# Designing a minibinder against an ImmA/IrrE family metallo-endopeptidase

The site on this bacterial ImmA/IrrE family metallo-endopeptidase poses a problem of mixed chemistry. Its strands display aromatic and aliphatic side chains among polar ones, and the neighbouring loops offer charges and backbone groups. A binder must cover the greasy surface without stranding polar groups that would otherwise bond to water.

The target sequence: MLYERLESLEKSTDFGLNKRPLGYGDFKRICKKYQIFVQEKPLLSELKGIFTWYGENPYICISSRLPERERTFIAFCELGHFFLHDRSNHFFTKMQDKWQLGEMEYHTRVFAQLAIVPTPDLIEIFNKRREARKPMNFRYLSELTELYHTTFQIMDSRLRIFYDYIFTRPDVLGHKESLLA

The starting minibinder, of 63 residues: MTIYDVLSKEEANKLTEEAQQLIHDGKYQEAIELLAEKIPEFSKQDILEIASVLKDAVDHFSN

Structure prediction before any mutation:
Amino acid sequence: MLYERLESLEKSTDFGLNKRPLGYGDFKRICKKYQIFVQEKPLLSELKGIFTWYGENPYICISSRLPERERTFIAFCELGHFFLHDRSNHFFTKMQDKWQLGEMEYHTRVFAQLAIVPTPDLIEIFNKRREARKPMNFRYLSELTELYHTTFQIMDSRLRIFYDYIFTRPDVLGHKESLLA
Amino acid sequence: MTIYDVLSKEEANKLTEEAQQLIHDGKYQEAIELLAEKIPEFSKQDILEIASVLKDAVDHFSN
Repeated sequence: MLYERLESLEKSTDFGLNKRPLGYGDFKRICKKYQIFVQEKPLLSELKGIFTWYGENPYICISSRLPERERTFIAFCELGHFFLHDRSNHFFTKMQDKWQLGEMEYHTRVFAQLAIVPTPDLIEIFNKRREARKPMNFRYLSELTELYHTTFQIMDSRLRIFYDYIFTRPDVLGHKESLLA
Repeated sequence: MTIYDVLSKEEANKLTEEAQQLIHDGKYQEAIELLAEKIPEFSKQDILEIASVLKDAVDHFSN
């Protein structure tokens, strides 16, 4: 399951996945640690980024034409390919051949969202808002977008994932979980 | 859209490796033609830029 894989990555790595907000500088630091070559190019087409292997050498190209916030998100999506797919070099077998169209990109989009906006941060924010009886509305979504240096669309998607997460796992809210039982 | 939206993982990886081999062999135009043939869902400009990125990778790691 995707979330079990992501939890395993969170525990087995030390770069802060889902623990603190990560930015483009962190992306470059992580790539250097894992020997992933990164290049930025002014891609004029609809291409936003490319992840490729040349032999044993991972290579990421990010479009330099992307606005800074979208560029950071795309960068972590490409890095997601390295972590979520590289673990299974022999995994390009029949099991990997069942990667559904869009599912690999969905997985890396979730990876990138956890990198930029960690679950523990959202738990704290959610609990403070609930105690103050303040809604998580459109105006506050704009504030979170600026706080995490991301886009409105990415932040909206992150919150949808978060709400689904706490709805299925209310115990992560601490004492406030008992109010749901 | 990504290459995995139009090809299986195996097909996409094989295509990419073939294009890289052609580029390595100095057959850049042939790599462009192969990509255009196999993933016509990508525009001509997309194909040219994919080939350019693959060439940059080949050139970087071949030297």

All structures and outcomes here are computational predictions, untested by experiment. Each step mutates the current lead, the best design so far, and is judged against it. Mutations are always in the binder.

## Helix 3 and the target's loops

Step 1 makes Asp46Glu in helix 3, where the aspartate hydrogen-bonds to target Ser45. The variant is predicted to behave as an improved binder and becomes the current lead. The glutamate lies against target Ser45, Leu47 and Lys94 and forms a salt bridge with the lysine. Its extra methylene probably supplies the necessary reach.

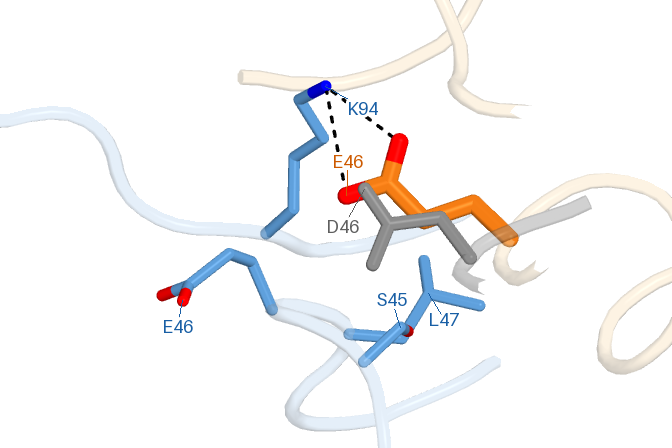
Asp46Glu near target Ser45, Leu47 and Lys94, with the old side chain gray, the new one orange and target residues blue. Dashes in these pictures mark polar contacts in a single prediction; some don't hold up in repeat predictions, and the text doesn't count them.

Step 2 makes Ile50Asp, replacing a side chain that rests on target Leu47, Ile50 and Phe92. In terms of predicted binding, this is a setback. The aspartate hydrogen-bonds to target His90 and still touches Phe92, but leaves both aliphatic partners. A charge is probably a poor substitute in such nonpolar surroundings.

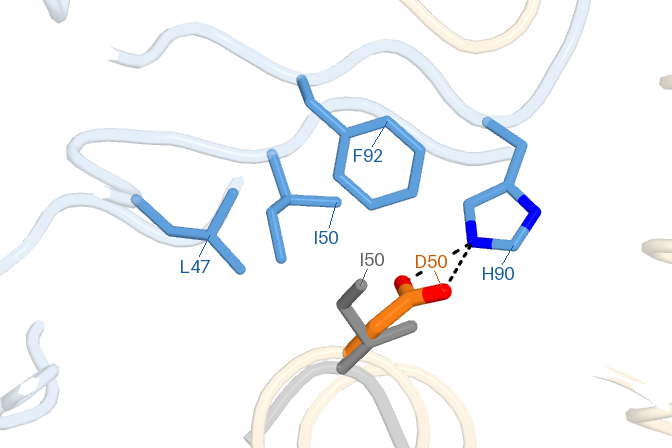
Ile50Asp with target Leu47, Ile50, His90 and Phe92.

Step 3 combines Asn13Gln in helix 1 with Glu46Asn. The original asparagine hydrogen-bonds to target Ser88, and the glutamate pairs with target Lys94. Should both be made, recognition of the target is expected to deteriorate. Gln13 finds no stable partner, Asn46 trades the salt bridge for a hydrogen bond to target Ser45, and the binder shifts. Either loss could be responsible.

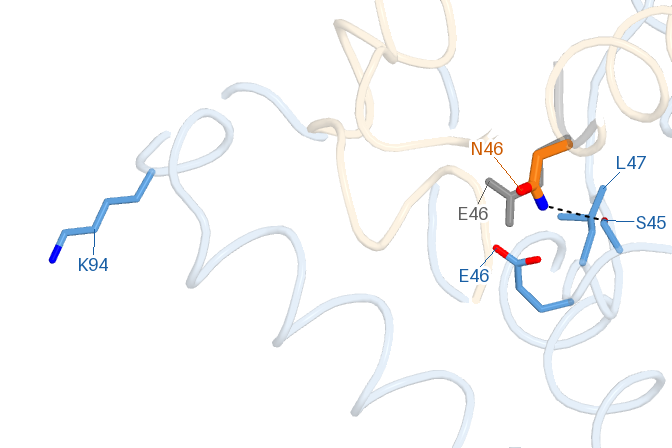
Glu46Asn with target Ser45, Leu47 and Lys94.

Step 4 pairs Met1Phe with Glu46Lys. Both old residues engage target Lys94, the methionine through backbone bonding and packing, the glutamate through charge. Set against the current lead, the variant shows inferior predicted binding. Lys46 pairs with the target's own Glu46, while Phe1 makes no lasting contact and the binder moves. A new salt bridge apparently need not repay what is surrendered.

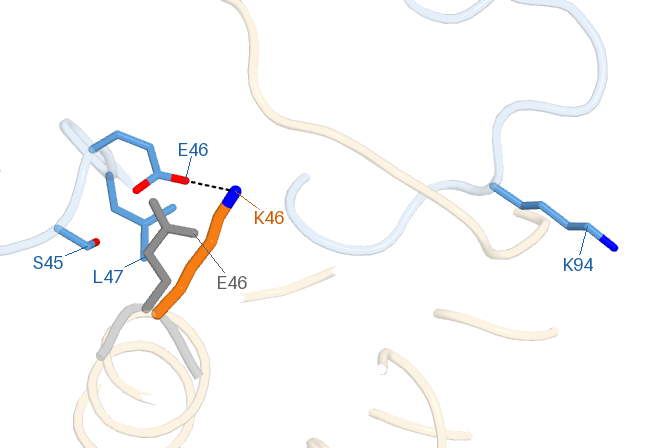
Glu46Lys with target Glu46, Leu47 and Lys94.

## Helix 3 along the target's strands

Step 5 makes Ser52Asp, where the serine hydrogen-bonds to target Lys41. The variant is modelled as a binder roughly equivalent to the current lead and is not kept. A salt bridge replaces the hydrogen bond. Any gain may be offset by the cost of stripping water from a carboxylate.

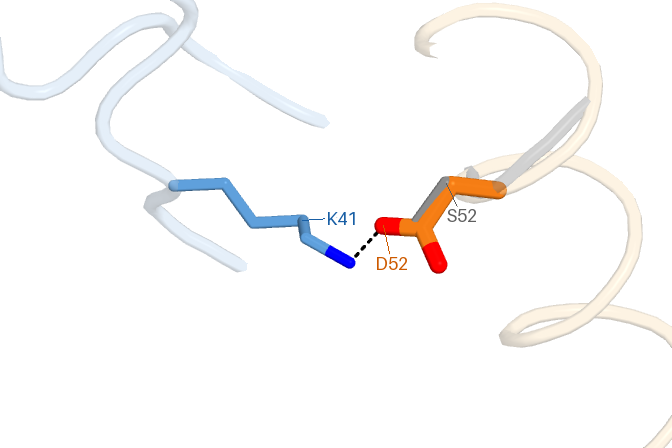
Ser52Asp beside target Lys41.

Step 6 combines Gln20Ser and Asp56Ile. The glutamine, in helix 1, hydrogen-bonds to target Thr52 and the Trp53 backbone and touches Tyr54. The aspartate bonds to target Gln39 and Lys41. In terms of predicted binding, the pair is a large setback. Ser20 keeps only the tyrosine contact, Ile56 rests on target Phe37 and Lys41, and the binder shifts. Polar anchors vanish at both positions, and either loss may matter.

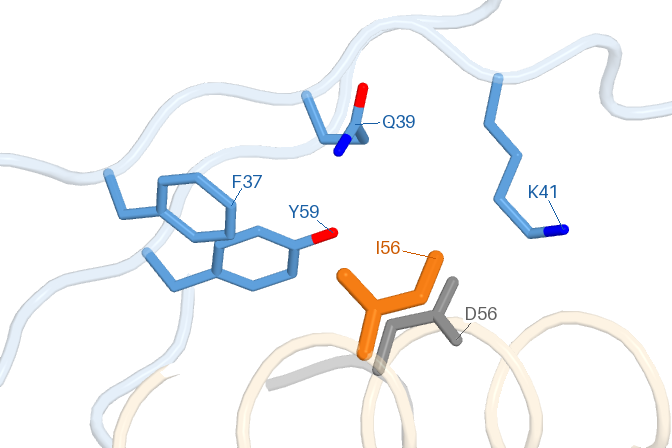
Asp56Ile with target Phe37, Gln39, Lys41 and Tyr59.

Step 7 makes Lys9Gln and Ala57Val. The lysine forms a salt bridge with target Asp86, and the alanine touches target Tyr59. With both made, recognition is expected to continue essentially unaltered, so the current lead stands. Gln9 only grazes target Asn89, while Val57 extends its packing to target Thr52 and Tyr54. A loss and a gain may cancel, or both may be unimportant.

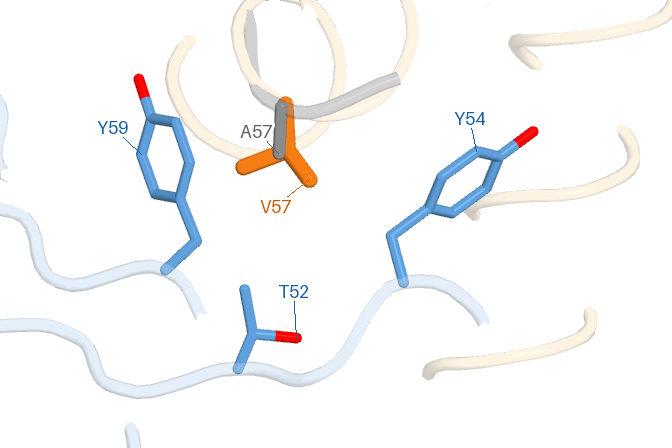
Ala57Val with target Thr52, Tyr54 and Tyr59.

Step 8 pairs Glu49Asp with His60Lys. The glutamate touches target Leu43 and hydrogen-bonds to the Leu44 and Ser45 backbone and the Ser45 hydroxyl. The histidine lies on target Phe37. Compared with the current lead, the variant shows superior predicted binding, and both mutations are carried forward.

Asp49 preserves the loop bonds, and Lys60 touches target Tyr59 as well as Phe37. The binder's N-terminus also rearranges toward target His90 and Thr93, so the gain cannot be assigned to one change.

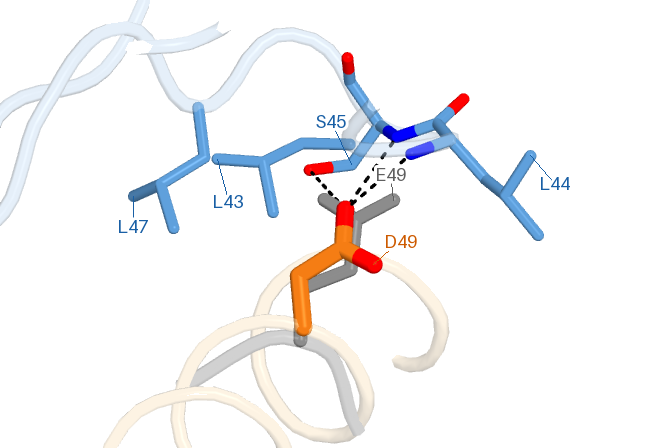
Glu49Asp with target Leu43, Leu44 and Ser45.

## Helices 1 and 3 and the connecting regions

Step 9 combines Ile39Ala, in a binder loop, with Ile50Glu. Both isoleucines contact target Phe91, and the second also meets target Leu47 and Ile50. The variant is predicted to behave as a compromised binder. Ala39 loses touch with the target, and Glu50 contacts only target Phe92. Thinning this hydrophobic cluster is the likely cause, consistent with step 2.

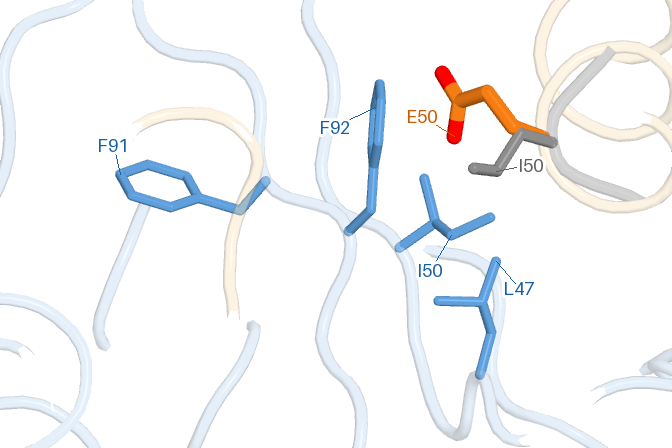
Ile50Glu with target Leu47, Ile50, Phe91 and Phe92.

Step 10 makes Gln20Met and Glu46His. The glutamine still bonds to target Thr52 and Trp53, while the glutamate now touches target Ser45 and hydrogen-bonds to Thr93. In terms of computed binding, this is a major reversal. Met20 retains only packing on target Tyr54, and His46 bonds to target Glu46 instead of Thr93. Methionine, like serine earlier, lacks glutamine's amide, which may matter, although neither replacement is tested alone.

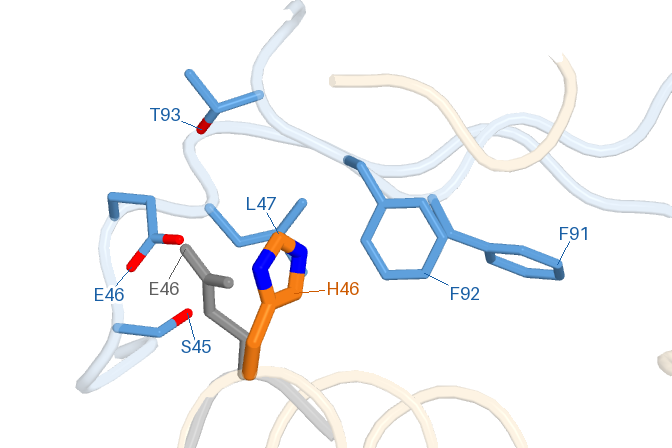
Glu46His with target Ser45, Glu46, Leu47 and Thr93.

Step 11 pairs Asn13Arg with Asp56Phe. The asparagine now hydrogen-bonds to target Arg87 and Asn89, and the aspartate to target Gln39, alongside its salt bridge with Lys41. Should both be made, recognition is expected to deteriorate sharply. Arg13 merely brushes target His90, and Phe56 lies against target Gln39 and Tyr59. The aromatic packing probably cannot replace the polar bonds lost at these positions.

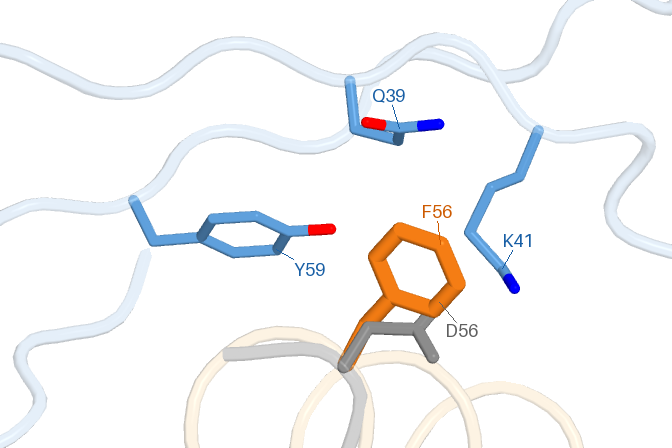
Asp56Phe with target Gln39, Lys41 and Tyr59.

Step 12 combines Lys9Arg and Asp49Phe. The lysine bonds to the backbone of target Asp86 and touches Ser88, while the aspartate holds the target's Leu44 and Ser45 loop. Against the current lead, predicted binding is far inferior. Arg9 makes only glancing contacts, and Phe49 touches target Leu43 and Leu44 without hydrogen bonding. Leaving the loop's polar groups unpartnered is a plausible cause, though the arginine may contribute.

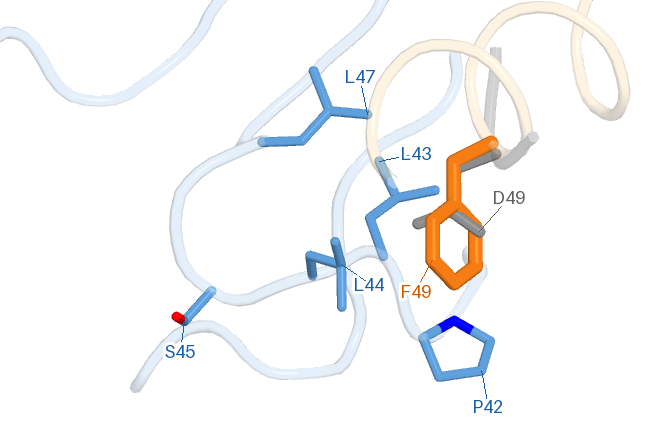
Asp49Phe with target Leu43, Leu44 and Ser45.

## The face of helix 3 and the chain ends

Step 13 makes Val53Leu, where the valine sits against target Ile50, Tyr59 and Cys61. The variant is predicted to behave much like the current lead and is not retained. Leucine exchanges target Tyr59 for Leu43, while binder Ser52 and Asp56 lose hydrogen bonds to target Lys41 and Gln39, respectively. The extra bulk seems tolerated without net benefit.

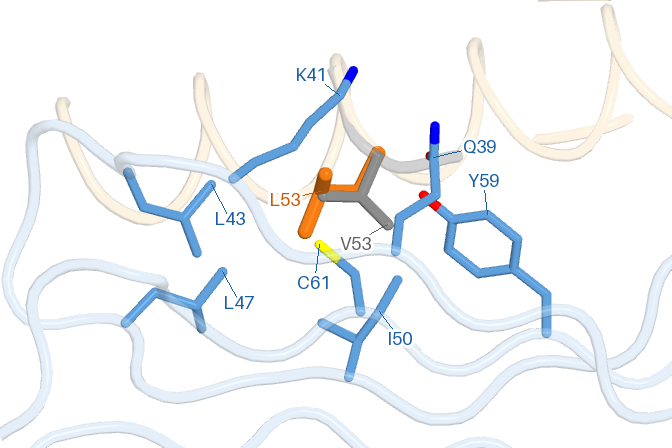
Val53Leu with target Leu43, Ile50, Tyr59 and Cys61.

Step 14 makes Asp56Ile alone, replacing the carboxylate that engages target Gln39 and Lys41. In terms of predicted binding, it falls far behind the current lead. Isoleucine touches both residues and target Tyr59, but offers neither a hydrogen bond nor a countercharge. This isolated change suggests that losing the aspartate could account for much of the damage in steps 6 and 11.

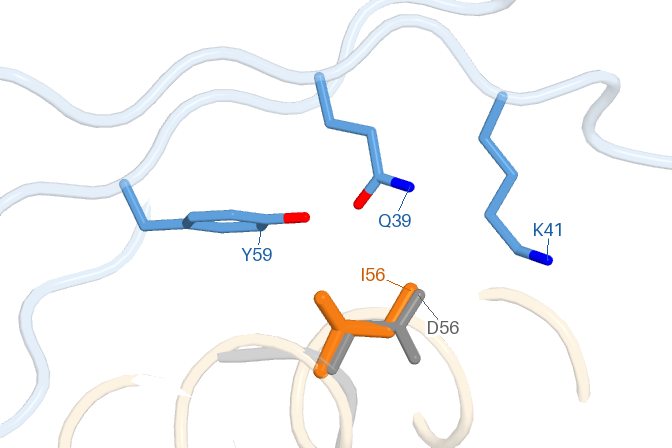
Asp56Ile with target Gln39, Lys41 and Tyr59.

Step 15 pairs Asp49Glu with Ala57Val. The aspartate touches target Leu43 and bonds to Leu44 and Ser45, and the alanine contacts only target Tyr59. With both made, recognition is expected to improve, and this variant becomes the current lead. The restored Glu49 keeps the loop bonds and adds packing on target Leu44, while Val57 meets target Thr52, Tyr54 and Tyr59. Fuller packing probably helps, but neither mutation is isolated.

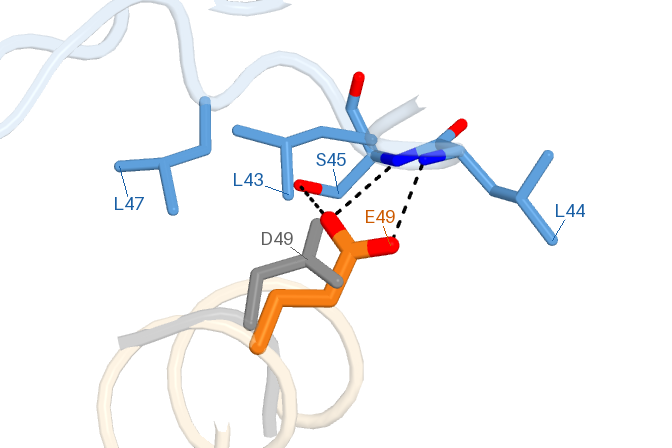
Asp49Glu with target Leu43, Leu44 and Ser45.

Step 16 combines Met1Phe and Lys60Gly. The methionine makes backbone hydrogen bonds with target Thr93 and Lys94, and the lysine lies on target Phe37. Set against the current lead, the variant has much weaker predicted binding. Phe1 engages target Lys94 and Gln96 but leaves Thr93, and Gly60 has no persistent contact. Glycine may also loosen the end of the helix, though the two mutations' effects cannot be separated.

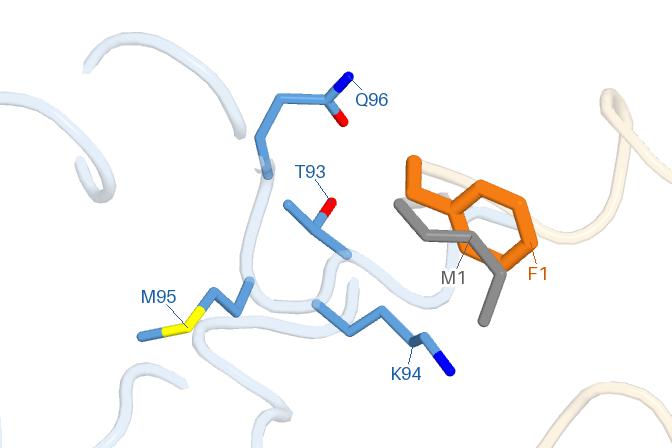
Met1Phe with target Thr93, Lys94 and Gln96.

Step 17 makes Lys60Arg, again replacing the lysine against target Phe37. The variant is modelled as an approximately equivalent binder, so lysine stays. Arginine covers the same ring, suggesting that either long, positive side chain serves.

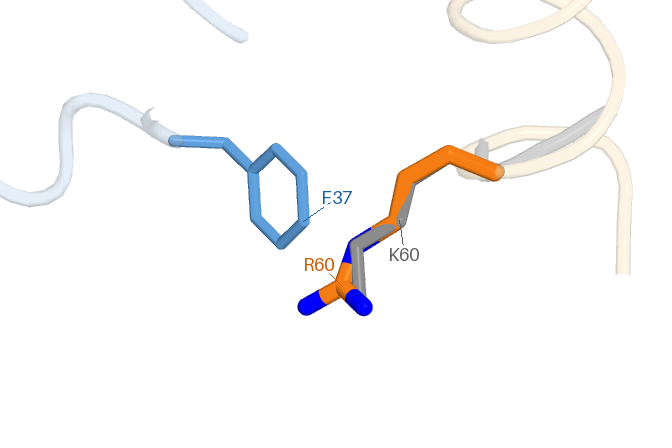
Lys60Arg beside target Phe37.

## The whole interface

The best design comes from step 15. It carries Asp46Glu, Ala57Val and His60Lys, with position 49 returned to glutamate. Its predicted binding is far better than that of the starting design, and its interface is modelled with confidence.

The final sequence: MTIYDVLSKEEANKLTEEAQQLIHDGKYQEAIELLAEKIPEFSKQEILEIASVLKDVVDKFSN

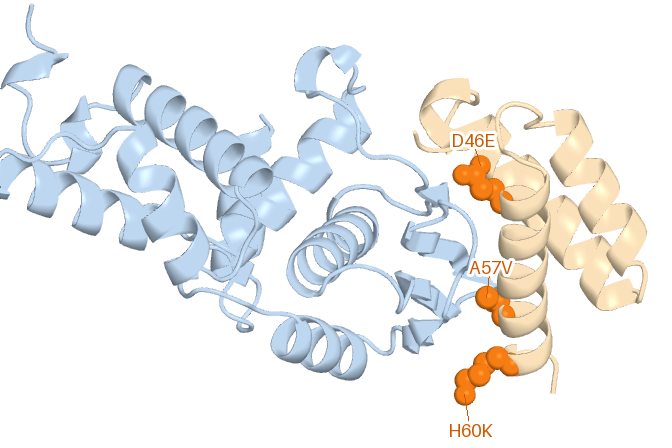
The final complex, with the target pale blue, the binder pale orange and side chains that differ from the start as orange spheres.

The predictions favor a helix 3 that combines acidic anchors with hydrophobic packing. The clearest anchor is binder Asp56, facing target Gln39 and Lys41. Glutamate is preferred at binder position 46, where it ends up bonded to target Thr93. At position 49, either acid holds the target's Leu44 and Ser45 loop.

Among these anchors, the predictions favor nonpolar binder residues: Ile50 against target Leu47, Ile50 and Phe91, valine or leucine at 53, and, less certainly, Val57 against target Thr52, Tyr54 and Tyr59. Lysine or arginine at binder position 60 covers target Phe37. Evidence from paired mutations also supports keeping binder Asn13 and Gln20 for their hydrogen bonds, Ile39 for its packing, and Met1 in the N-terminal segment that pairs with the target's backbone.

The modelled results argue against acids at binder position 50, hydrophobic replacements for the polar anchors and, tentatively, glycine at 60. Added packing appears useful where it leaves the target's polar groups their partners.